User: The target is the DNA-directed RNA polymerase subunit beta from Nocardia.

Target sequence: MSVCDFYRRVCDLPAEVNPPHLGRITLRAGRVCGLMMPAFIGSEVKAWMHRAGQQTGPVLTHPRSQRWTFLTAPDLPEDIRLFAEMSRLSVSILRAGEIALPGPGQRPGLFRAWVHPPRDPYRPQGRLVVEAIRRCAAQHTRQRWAVKAPPPVPPQAGR

Starting minibinder: DEEEAKEDLIEVLERLKNSGGSRKYKKQQMSTAQRFAKKLKVFHLFSSFFSIFLDDDDEEDEEDD

In silico complex, binder last:
């Protein structure tokens, strides 16, 4: 079974080889959506969902841009308030267009890779991932998503 | 209400203008913002934001393959 056939038939992903001569696999967003975020946010969201007993579903990494994309059901409304909220949290909602998937013929881990590979048709509802994003943001609003400056005290001792 | 939605739209457009990252996904988010602006009947107030992104048309849509 080809990788593209595995995505289509086993994982229920609308995947196609595109373009055929390069052997690239792309997912056409629509009945499957994405929530794309910086990798450090994505790792927190995945950990939170795990602690909450929720399955994360398929999660892509984009190594060059340092982003993760959660694949979800298409349940999120087209709502400006949600769009703005996600933008403030550095999250992009992908409802259309193509999302590149890992495939044969590319060096592993350089273009696209799975953080959590699909194994079946399961995808979380987008609202569950949005809730996880909101919960992580509420926990770390003062620390991780706002400040990157080094501390003023040099950390020399104890190393 | 519509005034809060307009304020949200302004914030999104400024964030997209100033953000780095993939040009492909940035264009997708800008297109979404345009649809909201048209639905709110305020597209004319923000046409300069949209034209800035549409004038840059010669680069690869994704980061390196």
């Amino acid at each position: 079974m080809s990788v593209c056939d595995f995505y289509r038939r086993v994982c229920d992903l609308p995947a196609e080889v595109n373009p055929p001569h390069l052997g690239r696999i792309t997912l056409r967003a629509g009945r499957v959506c994405g929530l794309m975020m910086p990798a450090f946010i994505g790792s927190e969201v995945k950990a939170w969902m795990h602690r909450a007993g929720q399955q994360t579903g398929p999660v892509l990494t984009h190594p060059r841009s340092q982003r993760w994309t959660f694949l979800t059901a298409p349940d999120l409304p087209e709502d400006i308030r949600l769009f703005a909220e996600m933008s403030r949290l550095s999250v992009s909602i992908l409802r259309a267009g193509e999302i590149a998937l890992p495939g044969p013929g590319q060096r592993p881990g350089l273009f696209r890779a799975w953080v959590h590979p699909p194994r079946d048709p399961y995808r979380p509802q987008g609202r569950l991932v949005v809730e996880a994003i909101r919960r992580c943001a509420a926990q770390h609003t003062r620390q991780r998503w706002a400040v990157k400056a080094p501390p003023p005290v040099p950390p020399q001792a104890g190393r | 209400d519509e005034e809060e939605a307009k304020e949200d739209l302004i914030e999104v457009l400024e964030r997209l203008k100033n953000s780095g990252g993939s040009r492909k996904y940035k264009k997708q988010q800008m297109s979404t913002a345009q649809r909201f602006a048209k639905k709110l009947k305020v597209f004319h107030l923000f046409s300069s934001f949209f034209s800035i992104f549409l004038d840059d048309d010669d680069e690869e849509d994704e980061e390196d393959d």

Reply: All structures and binding changes here are a model's predictions for each variant, not measurements.

User: Would Gln28→Glu/Phe36→Asp/Glu63→Lys leave the binder holding the target any differently?

Reply: Yes, far more weakly in the prediction. Binder Phe36 lies against target Glu78, Asp79, Ile80 and Phe83, where aspartate would plausibly lose hydrophobic contact and meet repulsion. The variant cannot be placed reliably, so the starting design remains the parent.

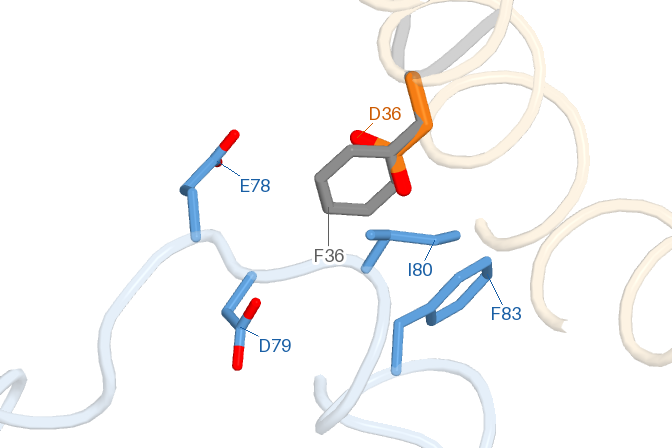
Phe36→Asp laid onto the parent's pose, with the old side chain gray, the new orange, and target Glu78, Asp79, Ile80 and Phe83 blue. In every panel, a dashed line is a polar contact in that particular model; the discussion ignores those that don't recur across predictions.

User: In the model, does Thr32→Leu/Glu62→Tyr/Glu63→Gln tighten or loosen the complex?

Reply: It loosens it. Binder Leu32 meets target Phe83 as threonine does, and position 62 stays peripheral. Binder Gln63 gives up glutamate's contacts with target Arg64 and Ser65, which may contribute.

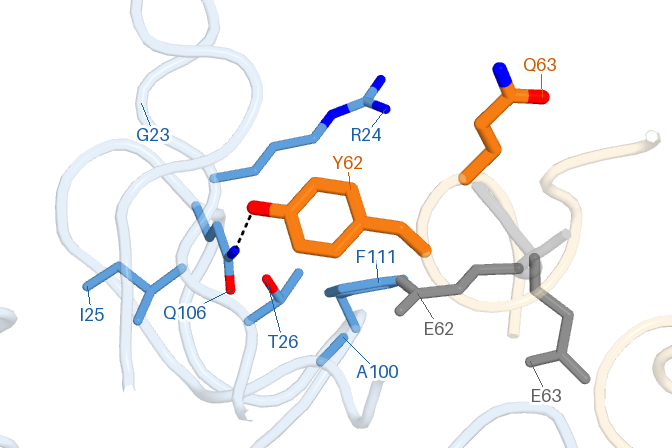
Glu62→Tyr/Glu63→Gln near target Arg24 and Phe111, with the parent laid onto the new pose.

User: Is Tyr25→Phe/Gln29→Ala/Arg35→Tyr likely to strengthen binding?

Reply: No, it probably weakens it. The binder shifts, and its residue 25 leaves target Met36 and Leu94. Hydrogen bonds to the target backbone at Ile93 and Glu98 disappear, while binder Tyr35 offers target Glu78 a hydrogen bond in place of a salt bridge.

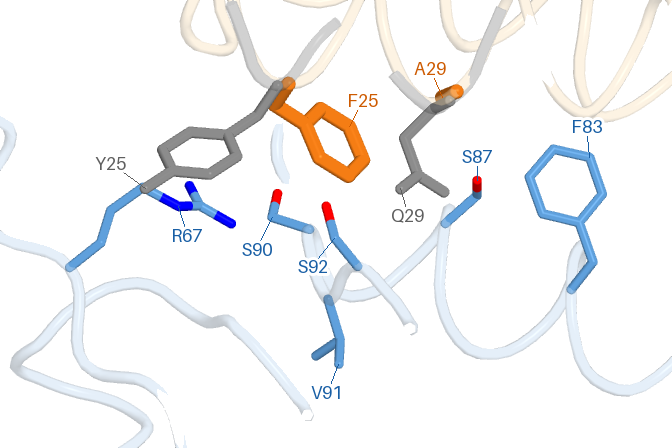
Tyr25→Phe/Gln29→Ala near target Phe83, Ser87 and Ser92, with the parent laid onto the new pose.

User: Is Gly21→Leu a gain or a loss for binding?

Reply: A predicted gain, and this variant becomes the parent. The binder's loop glycine only grazes target Arg67, whereas leucine rests against it, probably using the nonpolar stretch of the arginine side chain.

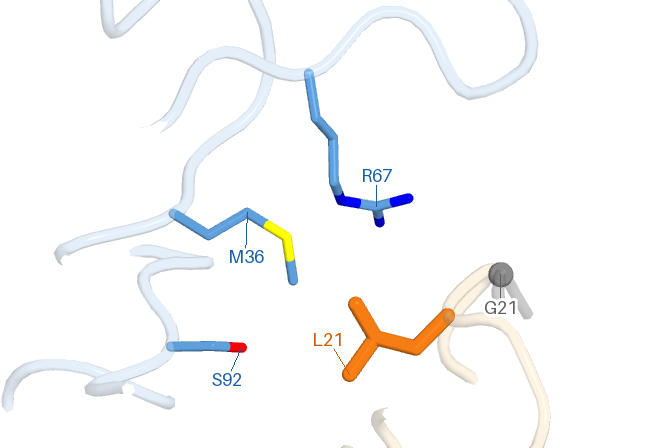
Gly21→Leu with target Met36, Arg67 and Ser92.

User: Does Asp8→Phe/Gln28→Tyr/Phe36→Asn favour or disfavour binding?

Reply: It strongly disfavours predicted binding, despite new contacts from binder Tyr28. Binder Phe8 forfeits salt bridges to target Arg81 and Arg88, and binder Asn36 reaches only target Ile80. Asparagine may be too small and polar to replace the ring.

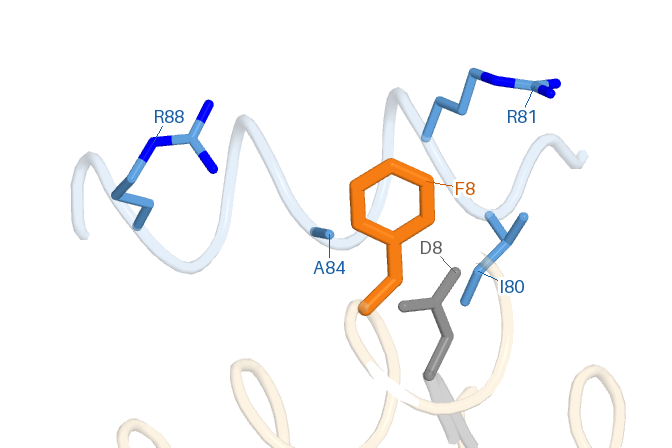
Asp8→Phe with target Ile80, Arg81, Ala84 and Arg88.

User: Would Gln29→Lys bind any differently from the parent?

Reply: No, essentially no differently in the model. Lysine trades a hydrogen bond to the target's Ile93 backbone for one to its Ser92 and also touches its Phe83, apparently an even exchange.

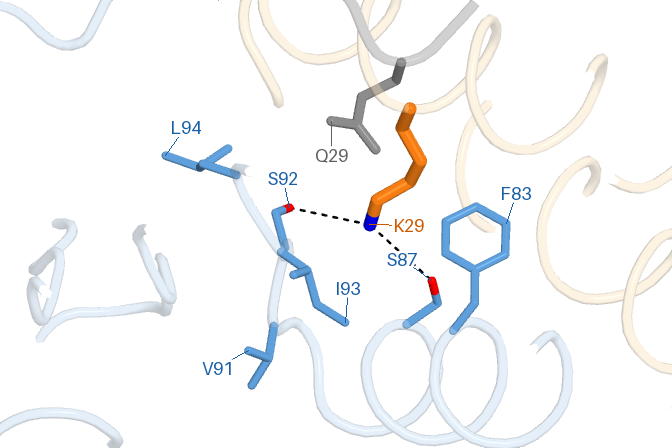
Gln29→Lys with target Phe83, Ser92 and Ile93.

User: Does Ala5→Asn/Val12→Asn/Phe36→Trp tighten or loosen the modelled complex?

Reply: It loosens it greatly, leaving no dependable pose. In the parent, binder Val12 and Phe36 both touch target Phe83. Polar asparagine or bulky tryptophan might disrupt that cluster, but their effects cannot be separated.

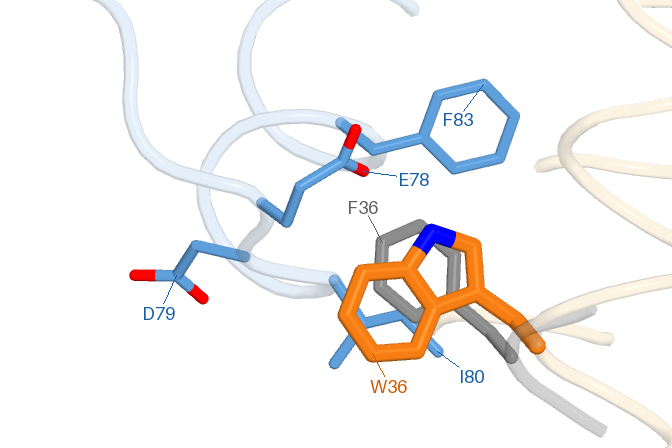
Phe36→Trp with target Glu78, Asp79, Ile80 and Phe83.

User: Is Glu4→Gln/Asp8→Lys/Glu11→Tyr likely to strengthen binding?

Reply: No, it is probably neutral. The salt bridges to target Arg81 and Arg88 go, but binder Lys8 and Tyr11 still lean on those arginines, and binder Arg15 gains hydrogen bonds. The bridges seem replaceable.

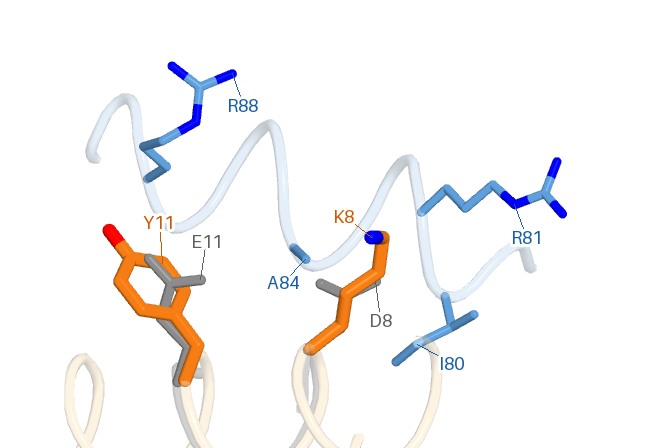
Asp8→Lys/Glu11→Tyr with target Arg81, Ala84 and Arg88.

User: In your view, is Tyr25→Arg/Phe36→Met/Asp64→Asn a gain or a loss?

Reply: Seemingly neither; the prediction is a wash. Binder Arg25 and Met36 keep their predecessors' contacts, suggesting that long, flexible chains can stand in for these rings. Binder Asn64 loses a salt bridge to target Arg24.

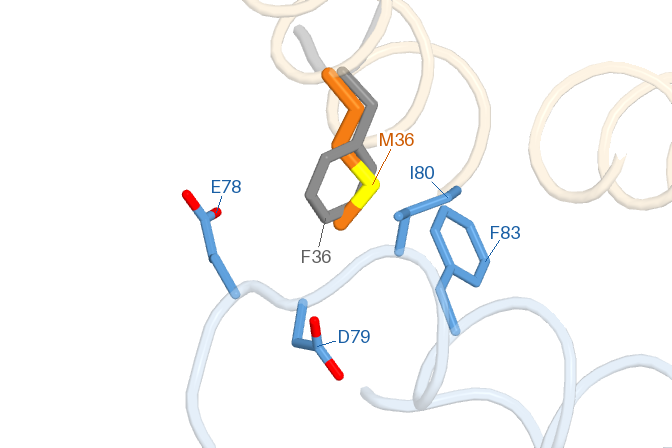
Phe36→Met with target Glu78, Asp79, Ile80 and Phe83.

User: Comment on whether Asp8→Leu/Phe36→Leu/Asp61→Glu favours or disfavours binding.

Reply: It favours predicted binding and becomes the parent. Binder Leu8 covers target Ile80, Arg81 and Ala84 without aspartate's salt bridges. The binder's Leu36 keeps the ring's contacts, its Leu40 now reaches target Ile80, and its residue 61 remains unengaged. A better hydrophobic fit around that isoleucine may explain the gain.

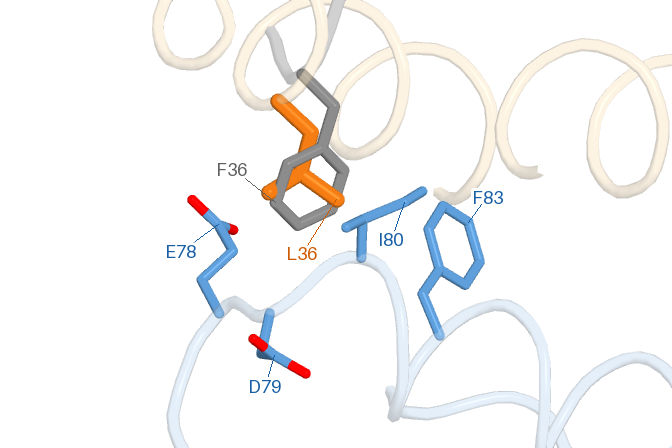
Phe36→Leu with target Glu78, Asp79, Ile80 and Phe83.

User: What verdict would you give Glu4→Lys/Glu11→Met/Lys24→Arg?

Reply: Neutral; computed binding is flat. Salt bridges to target Arg81 and Arg88 vanish, along with a hydrogen bond to target Glu98. Binder Met11 lies across target Ala84 and Arg88, which may help compensate.

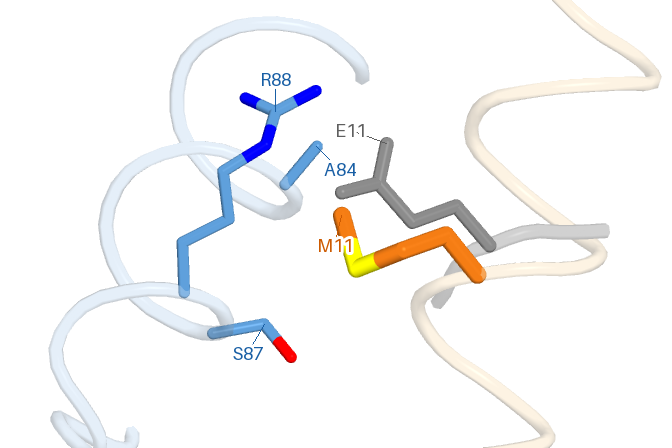
Glu11→Met with target Ala84, Ser87 and Arg88.

User: Would Leu8→Gln/Arg15→Asp/Gln28→Tyr bind any differently from the parent?

Reply: Yes, far more weakly by prediction, with no trustworthy placement. Glutamine makes the binder's contact with target Ile80 polar, and aspartate lacks the reach of binder Arg15 toward target Ser87 and Arg88. Either could matter, as could binder Tyr28.

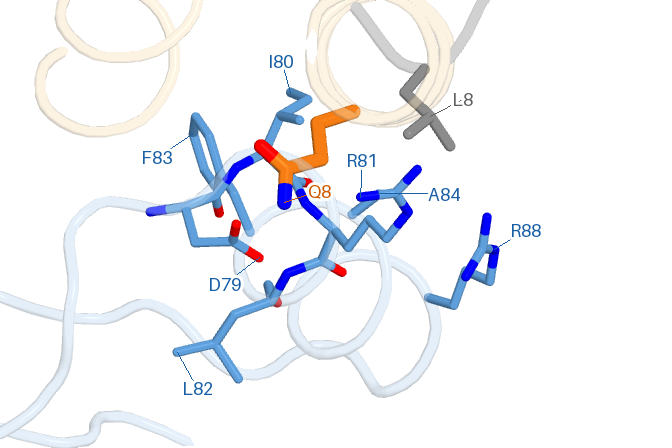
Leu8→Gln laid onto the parent's pose, near target Ile80, Arg81 and Ala84.

User: In the model, does Ser31→Arg/Lys41→Gly/Asp64→Ile tighten or loosen the complex?

Reply: It tightens it, making this variant the parent. Binder residues 31 and 41 make no lasting target contact before or after, and binder Ile64 only skims target Arg64. Binder Leu21 returns to target Arg67, but the contacts offer no clear explanation.

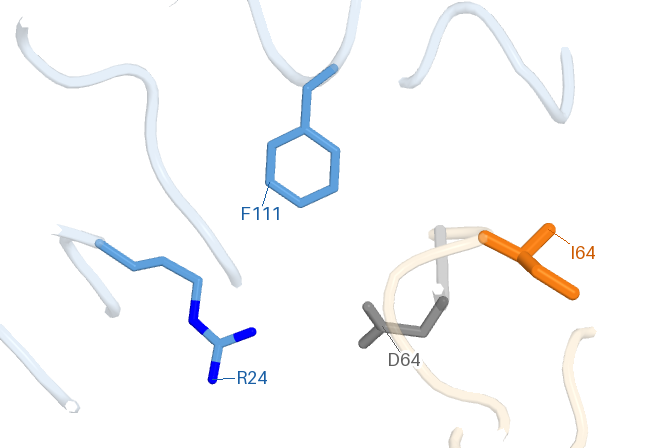
Asp64→Ile with target Arg24 and Phe111.

User: Is Val12→Ala/Leu40→Tyr/Glu63→Leu likely to strengthen binding?

Reply: No, it is probably neutral. The smaller binder Ala12 keeps target Phe83 but loses target Ala84. Binder Tyr40 stays on target Ile80 and adds a hydrogen bond to target Asp79, perhaps offsetting that loss.

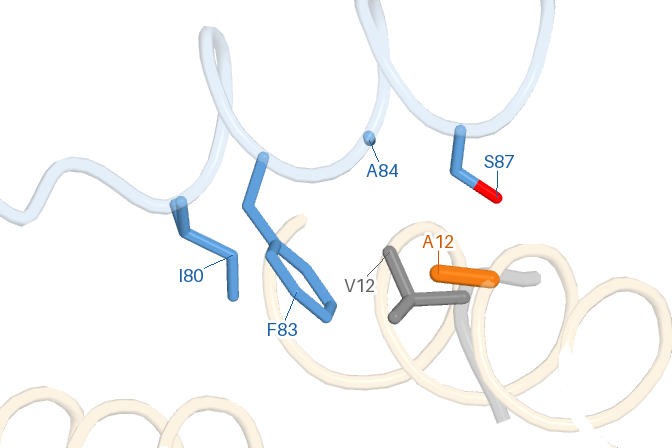
Val12→Ala with target Ile80, Phe83 and Ala84.

User: Is Glu63→Leu alone a gain or a loss?

Reply: Seemingly neither, in the model. The binder's glutamate only brushes target Arg24, Arg64 and Phe111, and leucine finds no stable partner, so little appears to be at stake.

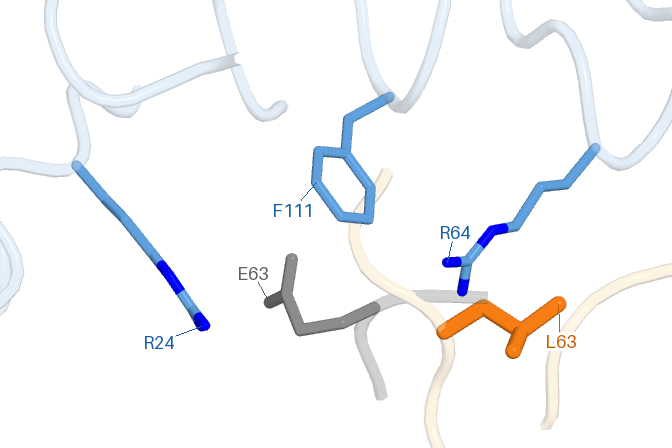
Glu63→Leu with target Arg24, Arg64 and Phe111.

User: Does Gln28→Glu/Leu54→Met/Ile64→Asp favour or disfavour binding?

Reply: It is predicted to do neither. Binder Glu28 settles against target Ala96 and Gly97, binder Asp64 forms a salt bridge with target Arg112, and binder Met54 stays unengaged. The added contacts bring no evident benefit.

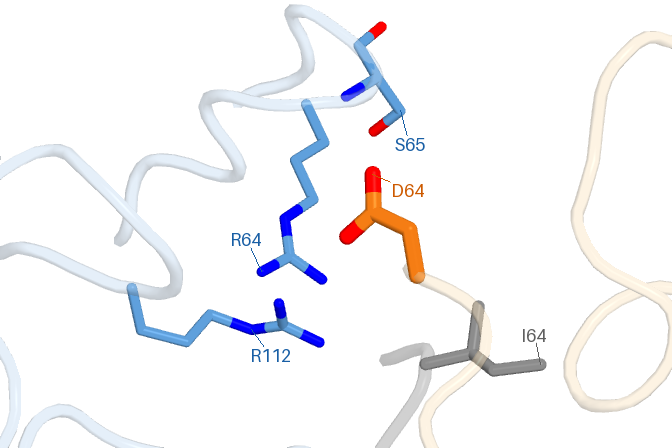
Ile64→Asp with target Arg64, Ser65 and Arg112.

User: What is your verdict on Leu8→Lys/Val12→Leu/Leu16→Ile?

Reply: Unfavourable; expected binding goes down. Binder Lys8 puts positive charge near target Arg88, and binder Leu12 swaps target Ala84 for target Ile80. Lysine at position 8 is tolerated in an earlier variant, but here it displaces leucine rather than aspartate, which may cost more.

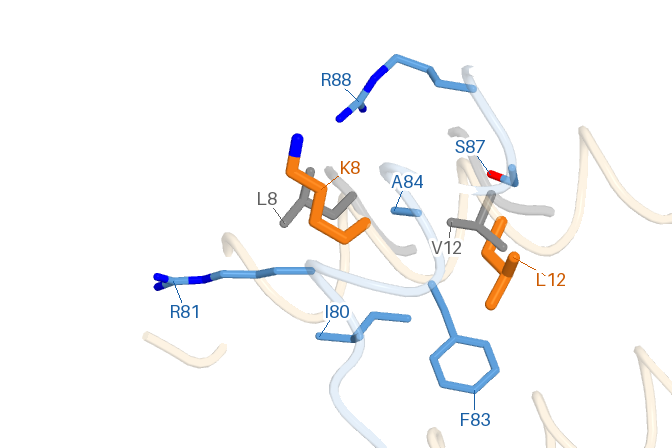
Leu8→Lys/Val12→Leu with target Ile80, Phe83, Ala84 and Arg88.

User: Would Leu16→Phe/Lys24→Arg/Leu40→Ala bind any differently from the parent?

Reply: Yes, more weakly in the prediction. Binder Phe16 gains contact with target Phe83, and binder Arg24 trades a backbone hydrogen bond for a salt bridge at target Glu98. Binder Ala40 no longer reaches target Ile80, a loss that may outweigh both.

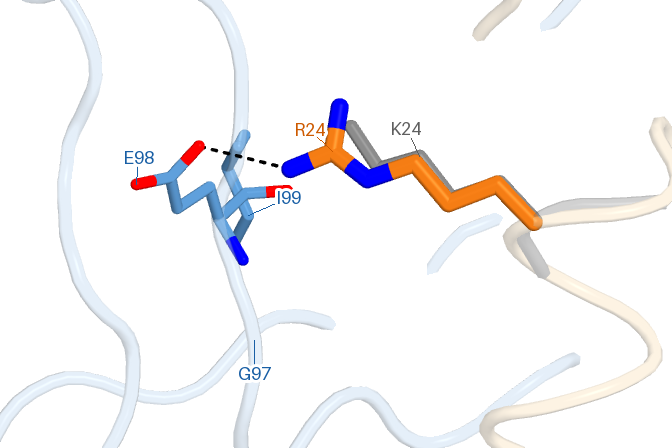
Lys24→Arg with target Gly97, Glu98 and Ile99.

User: Which design comes out best overall?

Reply: The one carrying Asp8→Leu/Gly21→Leu/Ser31→Arg/Phe36→Leu/Lys41→Gly/Asp61→Glu/Asp64→Ile. It is predicted to bind far better than the start, with a confidently modelled interface.

Final sequence: DEEEAKELLIEVLERLKNSGLSRKYKKQQMRTAQRLAKKLGVFHLFSSFFSIFLDDDDEEEEEID

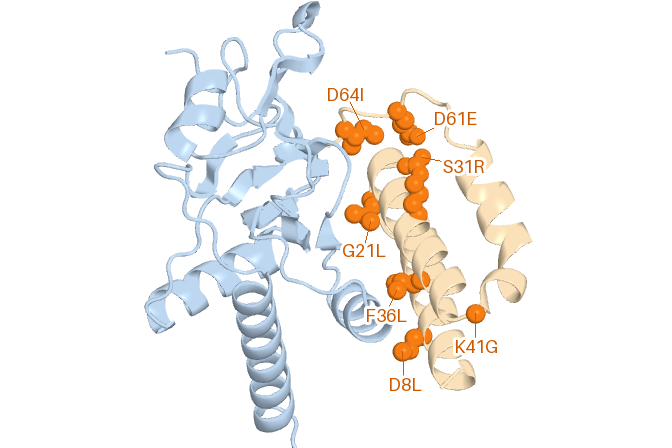
The final complex, with the target pale blue, the binder pale orange and side chains that differ from the start as orange spheres.

User: What does this target want from a binder?

Reply: The predictions favour hydrophobic cover over target Ile80, Phe83 and Ala84, supplied by binder leucines at 8, 36 and 40 and a compact residue such as valine at 12. Binder Leu21, beside target Arg67, is the only gain traced to a single replacement.

Around that core, the favoured binder keeps Arg15 against target Ser87 and Arg88, a large side chain at 25 on target Met36 and Leu94, a hydrogen-bond donor at 29, and Arg35 paired with target Glu78. Salt bridges from binder positions 4 and 11 appear optional.

The predictions argue against aspartate, asparagine or tryptophan at binder position 36, asparagine at 12, aspartate at 15, tyrosine at 28, alanine at 40, and polar replacements for Leu8. Each appears only alongside other replacements, so these cautions remain inferences.